# Designing an antibody Fv against a bacterial DUF493 protein

The target was a bacterial DUF493 domain-containing protein, or possibly one domain of it: METLNDRLEGKQLELEYPCNWCYKVIASEKEALQNAVKDVINERLHKLTDSNSSKTGKYVSMNLDLLVHNEDDRKFIYDALKKHQDIKMVL

The starting antibody Fv was: VH: EVQLVQSGAEVKKPGESLKISCKGSGYNSDDYGIGWVRQMPGKGLEWMGMIYPELSSTYYSEKFKVQVTISADKSISTAYLQWSSLKASDTAMYYCARVDDKKSDSYDYWGQGTLVTVSS VL: DIVMTQTPLSLSVTPGQPASISCRSSQSLVRTSGRTILHWYLQKPGQSPQLLIYEASKRASGVPDRFSGSGSGTDFTLKISRVEAEDVGVYYCMQSYLYPYTFGQGTKVEIK

Computed backbone of the complex, before any changes:
């Protein structure tokens, strides 16, 4: 599965903000993933839902959907998710 | 019994390449990450980076990101630390350690260390 | 990057006496879950580091109960209730709250 983040990491695209954005977040356990998203997103309105692509082994993935206000906001959230010790990958 | 066995000590010259290894046993290596830590002579511990082999996820300290490559071969439960061109300042002890993410990424088992000496 | 500062850098202790080592972080290491992401390691002379305490206060397997950790937020303490000869070495705190992970400078513990 390819996310909007995957399409933009190697490309310079102009987006119209504000816009809805989806991050695919991978962690070792669902509760750890949920808590990690809470650490990063805090009180912002969002949806966190099970990913359509199931993982075998110990890792789980979820989709984090929220409204991002501008490019700095979108990139800040990506970096904050990626730096969290319980988040093993952000797609 | 969990063990991390590192490759033996190396004596190298500046400009040479090097790849040192860390082989895990006694546990399911698919479930754990491996971190690399440098200790220069007489100095403290420095985090270099780590890898989660199952995800192919690699993390680096900014200091080391350009200088080394961290990789793994899942089929033999082995992680690697690699230089393309060694410098005298790379002389140090290098440890690998197992990352326990259920204990907040504490490092619960460590390899014996690989001493790398780089001199002309 | 989160800076970890240990004090003292060196400690000389009479056998059987207590020892206390401080570690301070440049920002809070507490998650919303309540976990404190701070660990302690001991490196005995000529040996690899070994985990003593994880998550600020939890003893790793096989670690004697004379070792205890405490603290929250940004201030952490490792205590050894009665120092033994086998406890000599360098003690490091480490945060794994955010990449890159970082260690304190180390505290060398010696016997008088």
């Amino acid at each position: 599965m390819e996310t909007l983040n995957d399409r933009l990491e190697g490309k310079q695209l102009e987006l119209e903000y504000p816009c809805n954005w989806c991050y695919k977040v991978i962690a070792s356990e669902k509760e750890a993933l949920q808590n990690a998203v809470k650490d990063v997103i805090n009180e912002r309105l969002h949806k966190l839902t099970d990913s359509n692509s199931s993982k075998t082994g110990k890792y789980v993935s979820m989709n984090l959907d929220l409204l991002v206000h501008n490019e700095d906001d979108r990139k800040f959230i990506y970096d904050a998710l990626k730096k969290h010790q319980d988040i093993k990958m952000v797609l | 019994e969990v063990q991390l066995v590192q490759s033996g000590a190396e004596v190298k010259k500046p400009g040479e390449s090097l790849k040192i290894s860390c082989k895990g046993s006694g546990y399911n290596s698919d479930d754990y990450g491996i971190g690399w830590v440098r200790q220069m002579p007489g100095k403290g511990l420095e985090w270099m980076g780590m890898i989660y082999p199952e995800l192919s996820s690699t993390y680096y300290s900014e200091k080391f990101k350009v200088q080394v490559t961290i990789s793994a071969d899942k089929s033999i439960s082995t992680a690697y630390l690699q230089w393309s061109s060694l410098k005298a300042s790379d002389t140090a002890m290098y440890y690998c350690a197992r990352v326990d993410d259920k204990k907040s990424d504490s490092y619960d088992y460590w390899g014996q260390g690989t001493l790398v000496t780089v001199s002309s | 990057d989160i800076v970890m500062t240990q004090t003292p850098l060196s400690l000389s202790v009479t056998p059987g006496q207590p020892a206390s080592i401080s570690c301070r972080s440049s920002q809070s290491l507490v998650r919303t879950s309540g976990r404190t992401i701070l660990h302690w390691y001991l490196q005995k002379p000529g040996q690899s580091p070994q985990l003593l305490i994880y998550e600020a206060s939890k003893r790793a397997s096989g670690v004697p109960d004379r070792f205890s950790g405490s603290g929250s937020g940004t201030d952490f303490t490792l205590k050894i209730s009665r120092v033994e000869a086998e406890d000599v070495g360098v003690y490091y705190c480490m945060q794994s709250y955010l990449y890159p992970y970082t260690f304190g400078q180390g505290t060398k513990v010696e016997i008088k």

The site centred on the target's stretch from Lys82 to Met89, which ran from a helix through a loop into a strand. Around it lay Ile26, Ser28, Glu29, Asp39, Thr56, Lys58 and Tyr59.

All structures and binding outcomes here were computed by a predictive model, and none was measured experimentally. Binder residues are labelled VH or VL and numbered sequentially along each chain. Each design carried one swap and was compared with the baseline, the best design up to that point.

1. VL p.Arg35Glu, in CDR-L1, was predicted to destabilize the complex severely. The arginine had formed a salt bridge with target Asp86, and the variant could not be placed reliably on the target. Reversing the charge probably turned an attraction into a repulsion between carboxylates.

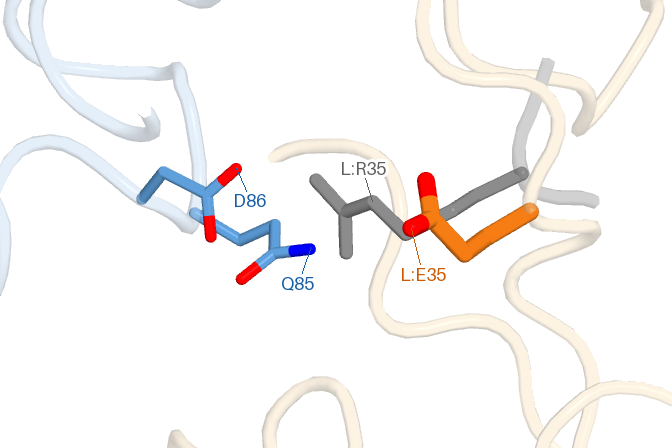
VL p.Arg35Glu is shown near target Gln85 and Asp86, with the old side chain gray, the new one orange and target residues blue. Here and below, any dashes link polar atoms that lie close in one sampled model; only those that persist from model to model count as bonds in the text.

2. VH p.Glu54Phe, in CDR-H2, gave a predicted loss. The glutamate had rested against target Tyr59. Although phenylalanine can pair well with another aromatic ring, no dependable binding arrangement emerged. Perhaps the position needed a more flexible or polar side chain.

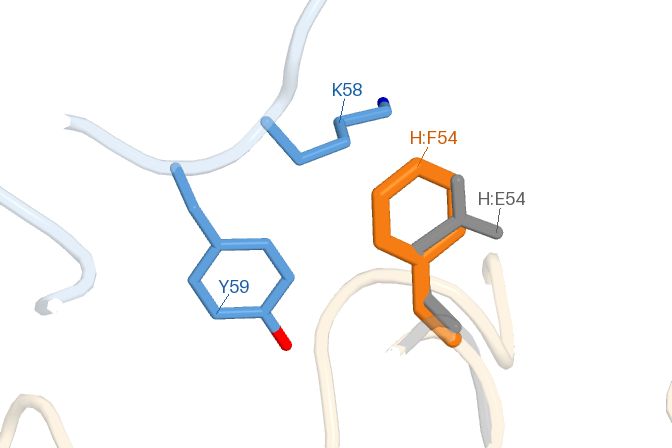
VH p.Glu54Phe is shown with target Lys58 and Tyr59.

3. VH p.Lys102Arg, in CDR-H3, left predicted binding essentially unchanged, and the baseline kept its lysine. Both side chains made a salt bridge with target Glu29, suggesting that either form of positive charge suited this spot.

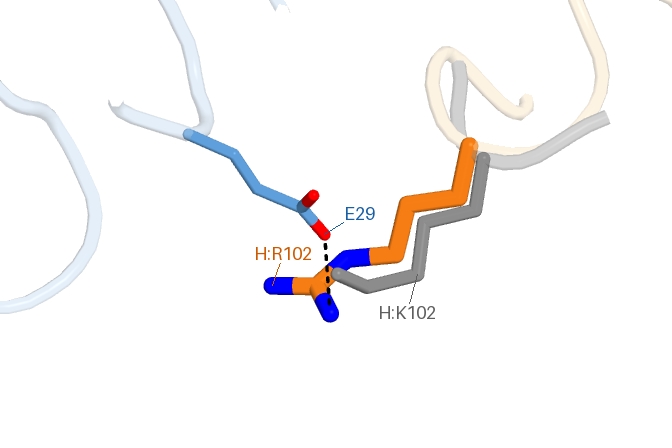
VH p.Lys102Arg appears beside target Glu29.

4. VH p.Val99Asn, in CDR-H3, was predicted to boost binding greatly, and this design became the baseline. Valine had made no consistent contact with the target, and asparagine only grazed target Lys88. Elsewhere, VH Ser57 settled against target Met89, and VH Asp105 gained a hydrogen bond to target Gln85 while nearing the similarly charged Asp86. The VL Thr32 backbone lost its hydrogen bond to target Asp39, and VL Tyr101 its packing against target Gln85. A polar residue may have seated the loop better on this polar surface, but so faint a direct contact did not explain the size of the gain.

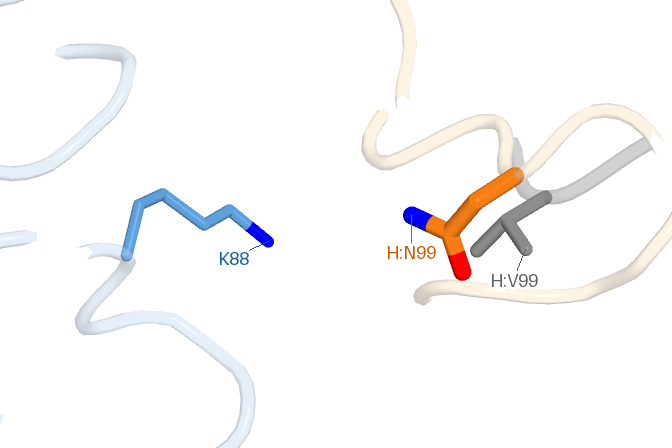
VH p.Val99Asn is drawn with target Lys88.

5. For VL p.Leu98Asp, in CDR-L3, the predicted effect was strongly negative. Leucine had lain against target Lys83. Aspartate might have paired with that lysine's charge, yet the variant's placement was uncertain. The useful interaction was probably with the hydrocarbon stem of the lysine, which a short carboxylate would cover poorly.

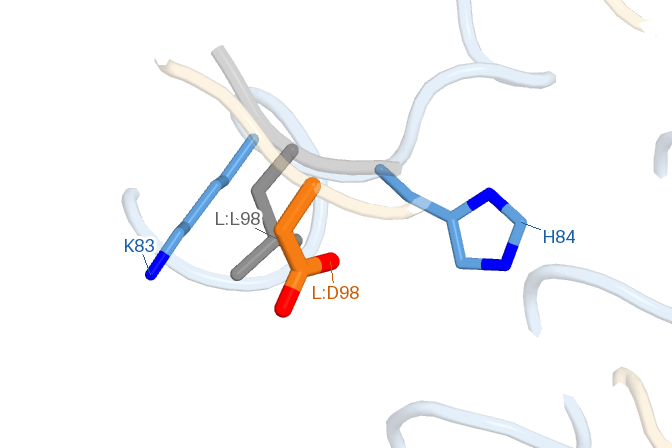
VL p.Leu98Asp is shown near target Lys83 and His84.

6. VL p.Ser96Leu, also in CDR-L3, brought a large predicted loss. Serine had only brushed target Gln85, and leucine yielded no trustworthy model of the complex. Crowding within the loop was a possible cause, though the contacts did not establish it.

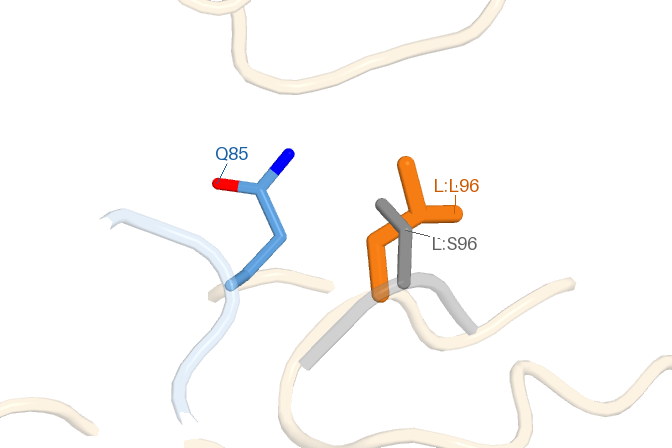
VL p.Ser96Leu appears with target Gln85.

7. With VH p.Tyr59Leu, in CDR-H2, the Fv was predicted to bind far more weakly. This tyrosine had packed against target Lys82 and Lys88 and hydrogen-bonded to the target backbone at Ile87 and Lys88. The variant had no well-defined binding mode, plausibly because leucine offered neither the broad ring nor the hydroxyl.

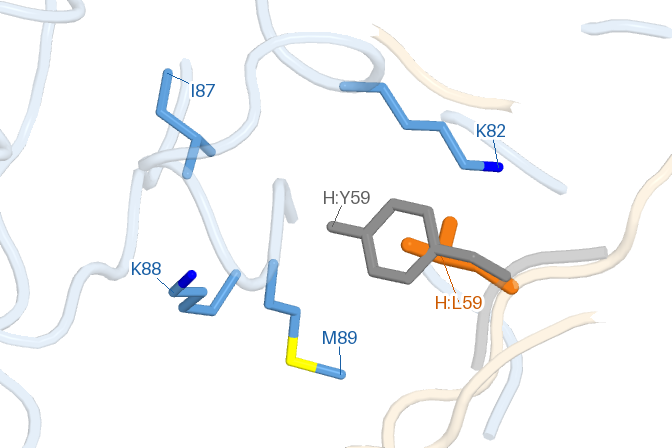
VH p.Tyr59Leu is overlaid on the earlier design's pose, with target Lys82, Ile87, Lys88 and Met89.

8. The predicted effect of VL p.Thr32Ser, in CDR-L1, was neutral, so threonine stayed. Serine preserved the hydrogen bond to target Asp39, implying that threonine's extra methyl group contributed little.

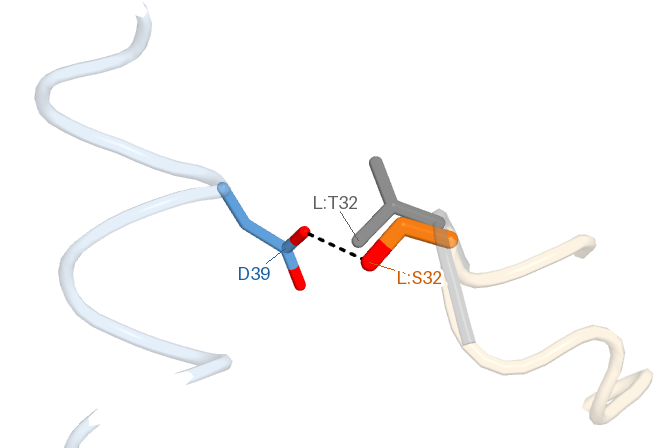
VL p.Thr32Ser is drawn beside target Asp39.

9. VL p.Arg31Leu, in CDR-L1, was predicted to diminish binding sharply. Arginine had formed a salt bridge with target Asp39, hydrogen-bonded to target His84 and Gln85, and leaned on the histidine. The leucine design could not be positioned with confidence, probably because a hydrocarbon could supply none of those polar links.

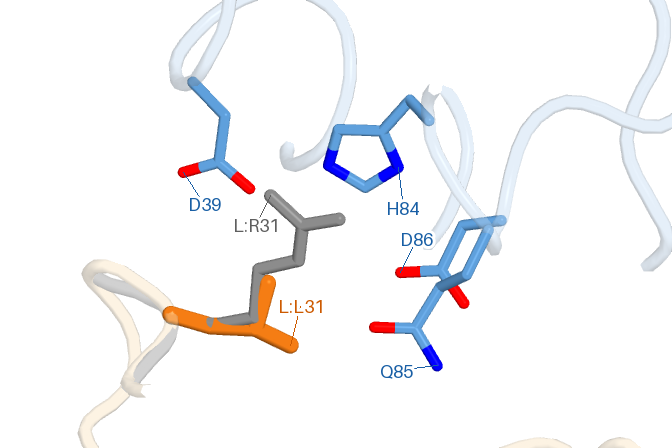
VL p.Arg31Leu is superimposed on the earlier pose, with target Asp39, His84, Gln85 and Asp86.

10. VH p.Asp101Gln, in CDR-H3, was predicted to destabilize the complex substantially. Aspartate had hydrogen-bonded to target Ser28 and sat against target Lys88, whereas glutamine left the interface unresolved. Since glutamine can also form hydrogen bonds, its extra length or its lack of charge beside the lysine seemed the likelier problem.

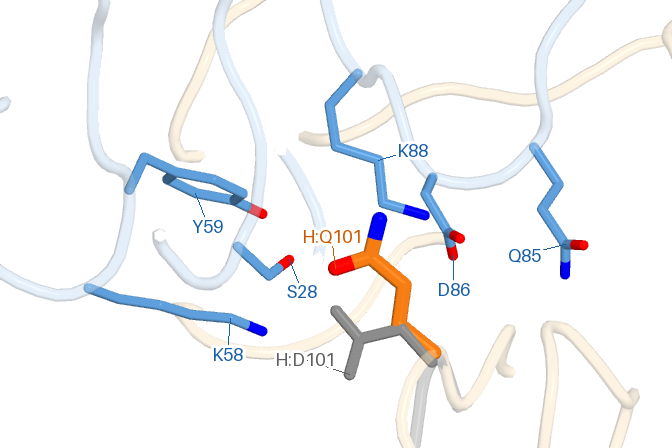
VH p.Asp101Gln is laid over the earlier pose, among target residues including Ser28, Lys58 and Lys88.

11. VL p.Arg31His, in CDR-L1, produced a steep predicted loss. No reliable arrangement replaced the one in which arginine had linked target Asp39, His84 and Gln85. Histidine is polar but shorter and mostly uncharged, so polarity alone was apparently insufficient.

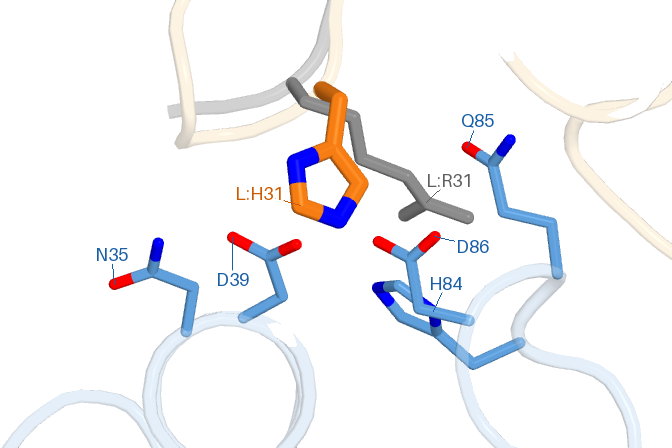
VL p.Arg31His is overlaid on the earlier pose, with target Asn35, Asp39, His84, Gln85 and Asp86.

12. The design with VL p.Arg35Tyr, in CDR-L1, was predicted to bind much more weakly. Tyrosine could not reproduce the salt bridge to target Asp86, and the modelled orientation became doubtful. With a neutral residue faring badly as well as an acidic one, the positive charge itself appeared to matter.

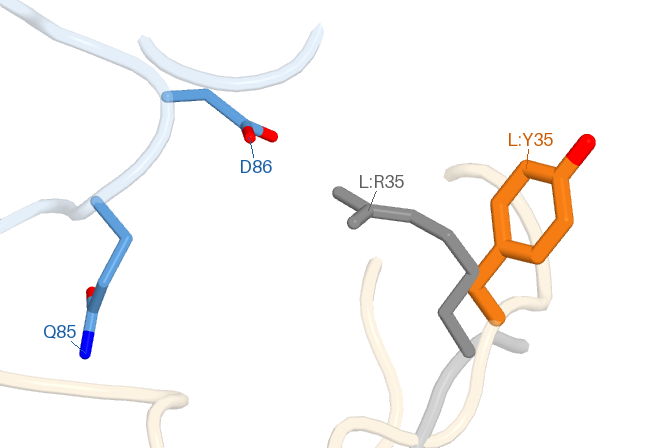
VL p.Arg35Tyr is shown with target Gln85 and Asp86.

13. VL p.Tyr97Asn, in CDR-L3, had a strongly negative predicted effect. Tyrosine had made only glancing contact with target Lys83 and Gln85, yet the variant had no credible placement. Those contacts did not account for the result, although the ring may have supported the loop's shape.

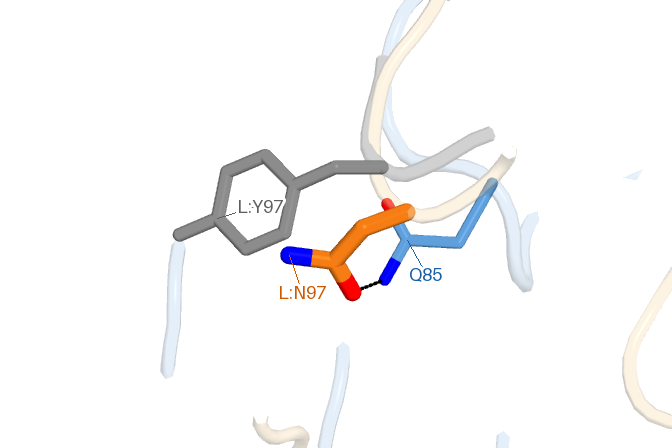
VL p.Tyr97Asn appears near target Gln85.

14. VL p.Tyr99Arg, in CDR-L3, was predicted to stabilize the complex and joined VH Asn99 in the baseline. Arginine kept the tyrosine's packing and backbone-to-backbone hydrogen bond with target Lys83. It added hydrogen bonds to the target backbone at Lys82, His84, Gln85 and Ile87, and lay against Gln85. Meanwhile, VH Asp101 gained a salt bridge with target Lys88, and the VH Ser104 backbone replaced VH Asp105 as a hydrogen-bond partner of target Gln85. A guanidinium group can donate to several carbonyls at once, which probably outweighed its closeness to the positive target Lys88.

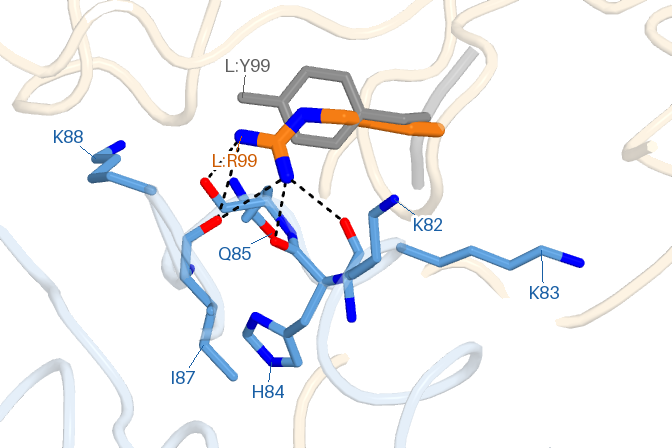
VL p.Tyr99Arg is drawn with target Lys82, Lys83, His84, Gln85, Ile87 and Lys88.

15. VH p.Tyr52Leu, in CDR-H2, was predicted to diminish binding. Leucine still packed against target Lys88 but lacked the tyrosine's hydrogen bond to it. Packing was also lost between VH Ser57 and target Met89, and between VH Tyr59 and target Lys88. The tyrosine therefore seemed both to hold the lysine and to help seat its own neighbours.

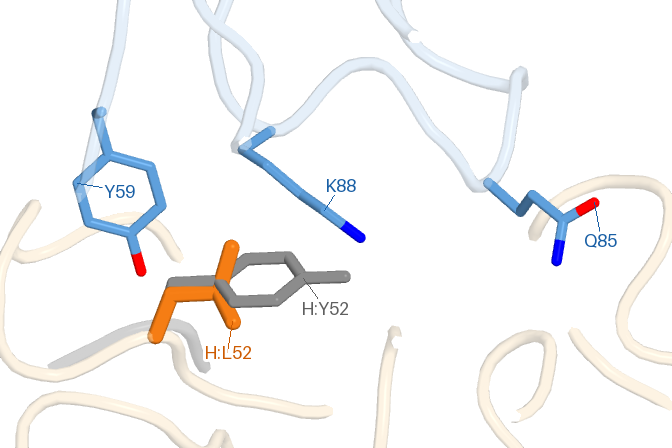
VH p.Tyr52Leu is shown with target Tyr59, Gln85 and Lys88.

16. VH p.Ser57Ala, in CDR-H2, made no appreciable difference to predicted binding and was not retained. Alanine stayed against target Met89 but gave up serine's hydrogen bond to the backbone of target Lys88, which was apparently dispensable. At target Gln85, packing by VH Asp105 appeared as the backbone hydrogen bond from VH Ser104 disappeared.

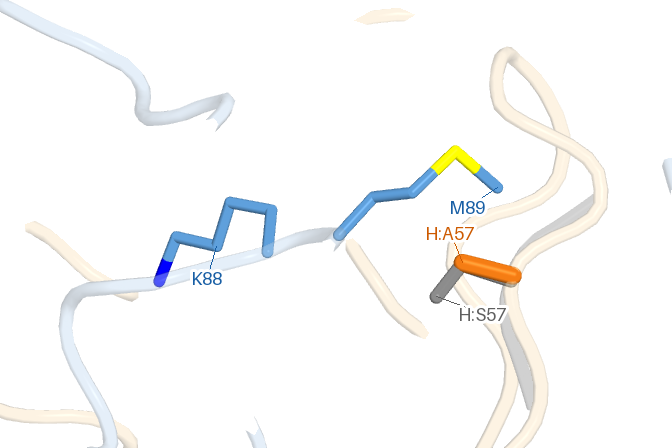
VH p.Ser57Ala appears beside target Lys88 and Met89.

17. VL p.Arg31Lys, in CDR-L1, resulted in a predicted loss. Lysine kept the hydrogen bond to target Gln85 but left target Asp39 and His84, forming a salt bridge with target Asp86 instead. VL Arg35 lost its own bridge to that aspartate and VL Ile37 its packing against target Gln85, although the VL Ser96 backbone gained a hydrogen bond to the glutamine. Retaining the charge seemed to soften the loss relative to leucine or histidine, without replacing arginine's reach and branched tip.

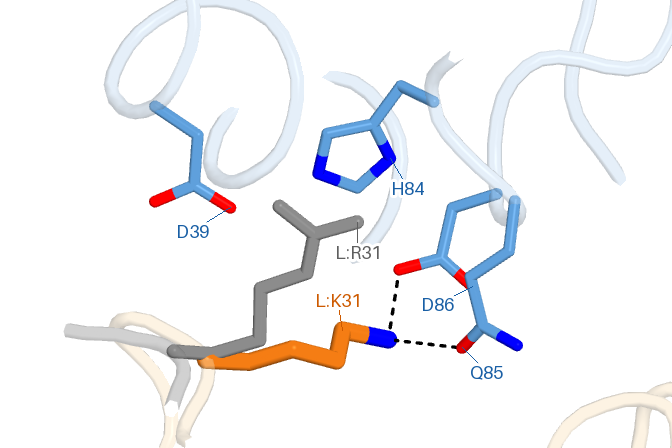
VL p.Arg31Lys is drawn with target Asp39, His84, Gln85 and Asp86.

18. VH p.Leu55Trp, in CDR-H2, was predicted to destabilize the complex greatly. Leucine had nestled among target Ile26, Tyr59, Lys88 and Met89. Tryptophan kept most of these partners and reached target Lys55, but neither it nor VH Tyr59 packed against target Lys88 any longer. The indole was probably too bulky for this largely hydrophobic patch.

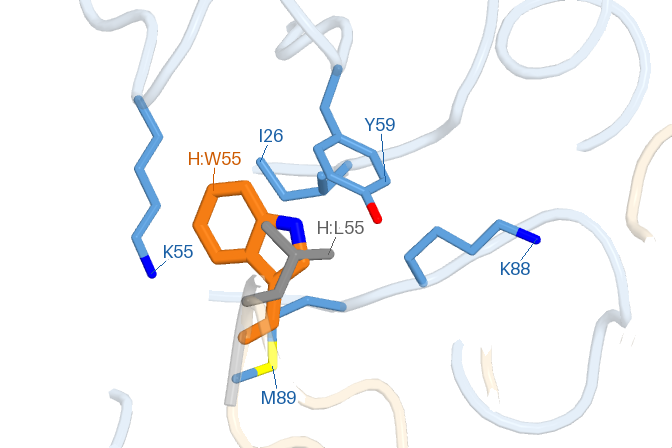
VH p.Leu55Trp is shown among target Ile26, Lys55, Tyr59, Lys88 and Met89.

The best design overall carried VH p.Val99Asn / VL p.Tyr99Arg. It had a confidently modelled interface and was predicted to bind far more tightly than the starting Fv.

Its sequence was: VH: EVQLVQSGAEVKKPGESLKISCKGSGYNSDDYGIGWVRQMPGKGLEWMGMIYPELSSTYYSEKFKVQVTISADKSISTAYLQWSSLKASDTAMYYCARNDDKKSDSYDYWGQGTLVTVSS VL: DIVMTQTPLSLSVTPGQPASISCRSSQSLVRTSGRTILHWYLQKPGQSPQLLIYEASKRASGVPDRFSGSGSGTDFTLKISRVEAEDVGVYYCMQSYLRPYTFGQGTKVEIK

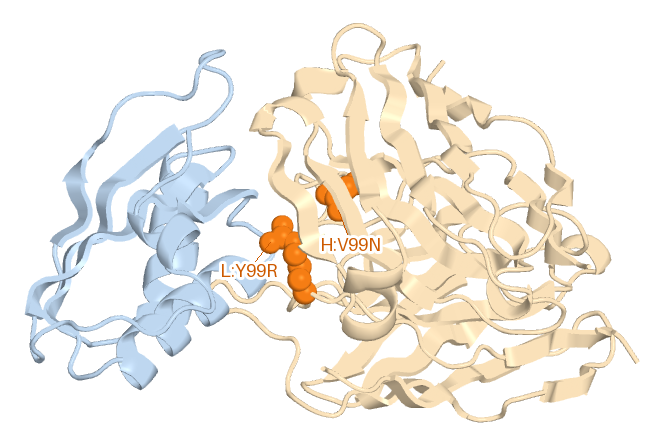
The whole final complex is shown with the target pale blue, the binder pale orange and the side chains that differ from the start as orange spheres.

Taken together, the predictions favored a binder that met the target's acidic residues and exposed backbone with VL arginines. VL Arg31 linked target Asp39 to His84 and Gln85, VL Arg35 paired with target Asp86, and VL Arg99 engaged the target backbone between Lys82 and Ile87. Beside target Lys83, the hydrophobic VL Leu98 was preferred to a complementary charge.

On the VH side, they favored surrounding target Lys88 with the rings and hydroxyls of VH Tyr52 and Tyr59 and the short carboxylate of VH Asp101. VH Asp105 also paired with that lysine but was never varied. The adjoining patch suited the moderate bulk of VH Leu55, with glutamate preferred to phenylalanine at VH 54. VH Asn99, VL Ser96 and VL Tyr97 were favored despite scant contact with the target.

Conservative swaps were tolerated at VH 57, VH 102 and VL 32. The changes to avoid, according to the predictions, were replacing the CDR-L1 arginines at the interface (even with lysine at VL 31), trading the CDR-H2 tyrosines for leucine, adding bulk at VH 55 or VL 96, and treating a lightly contacting residue as free to change.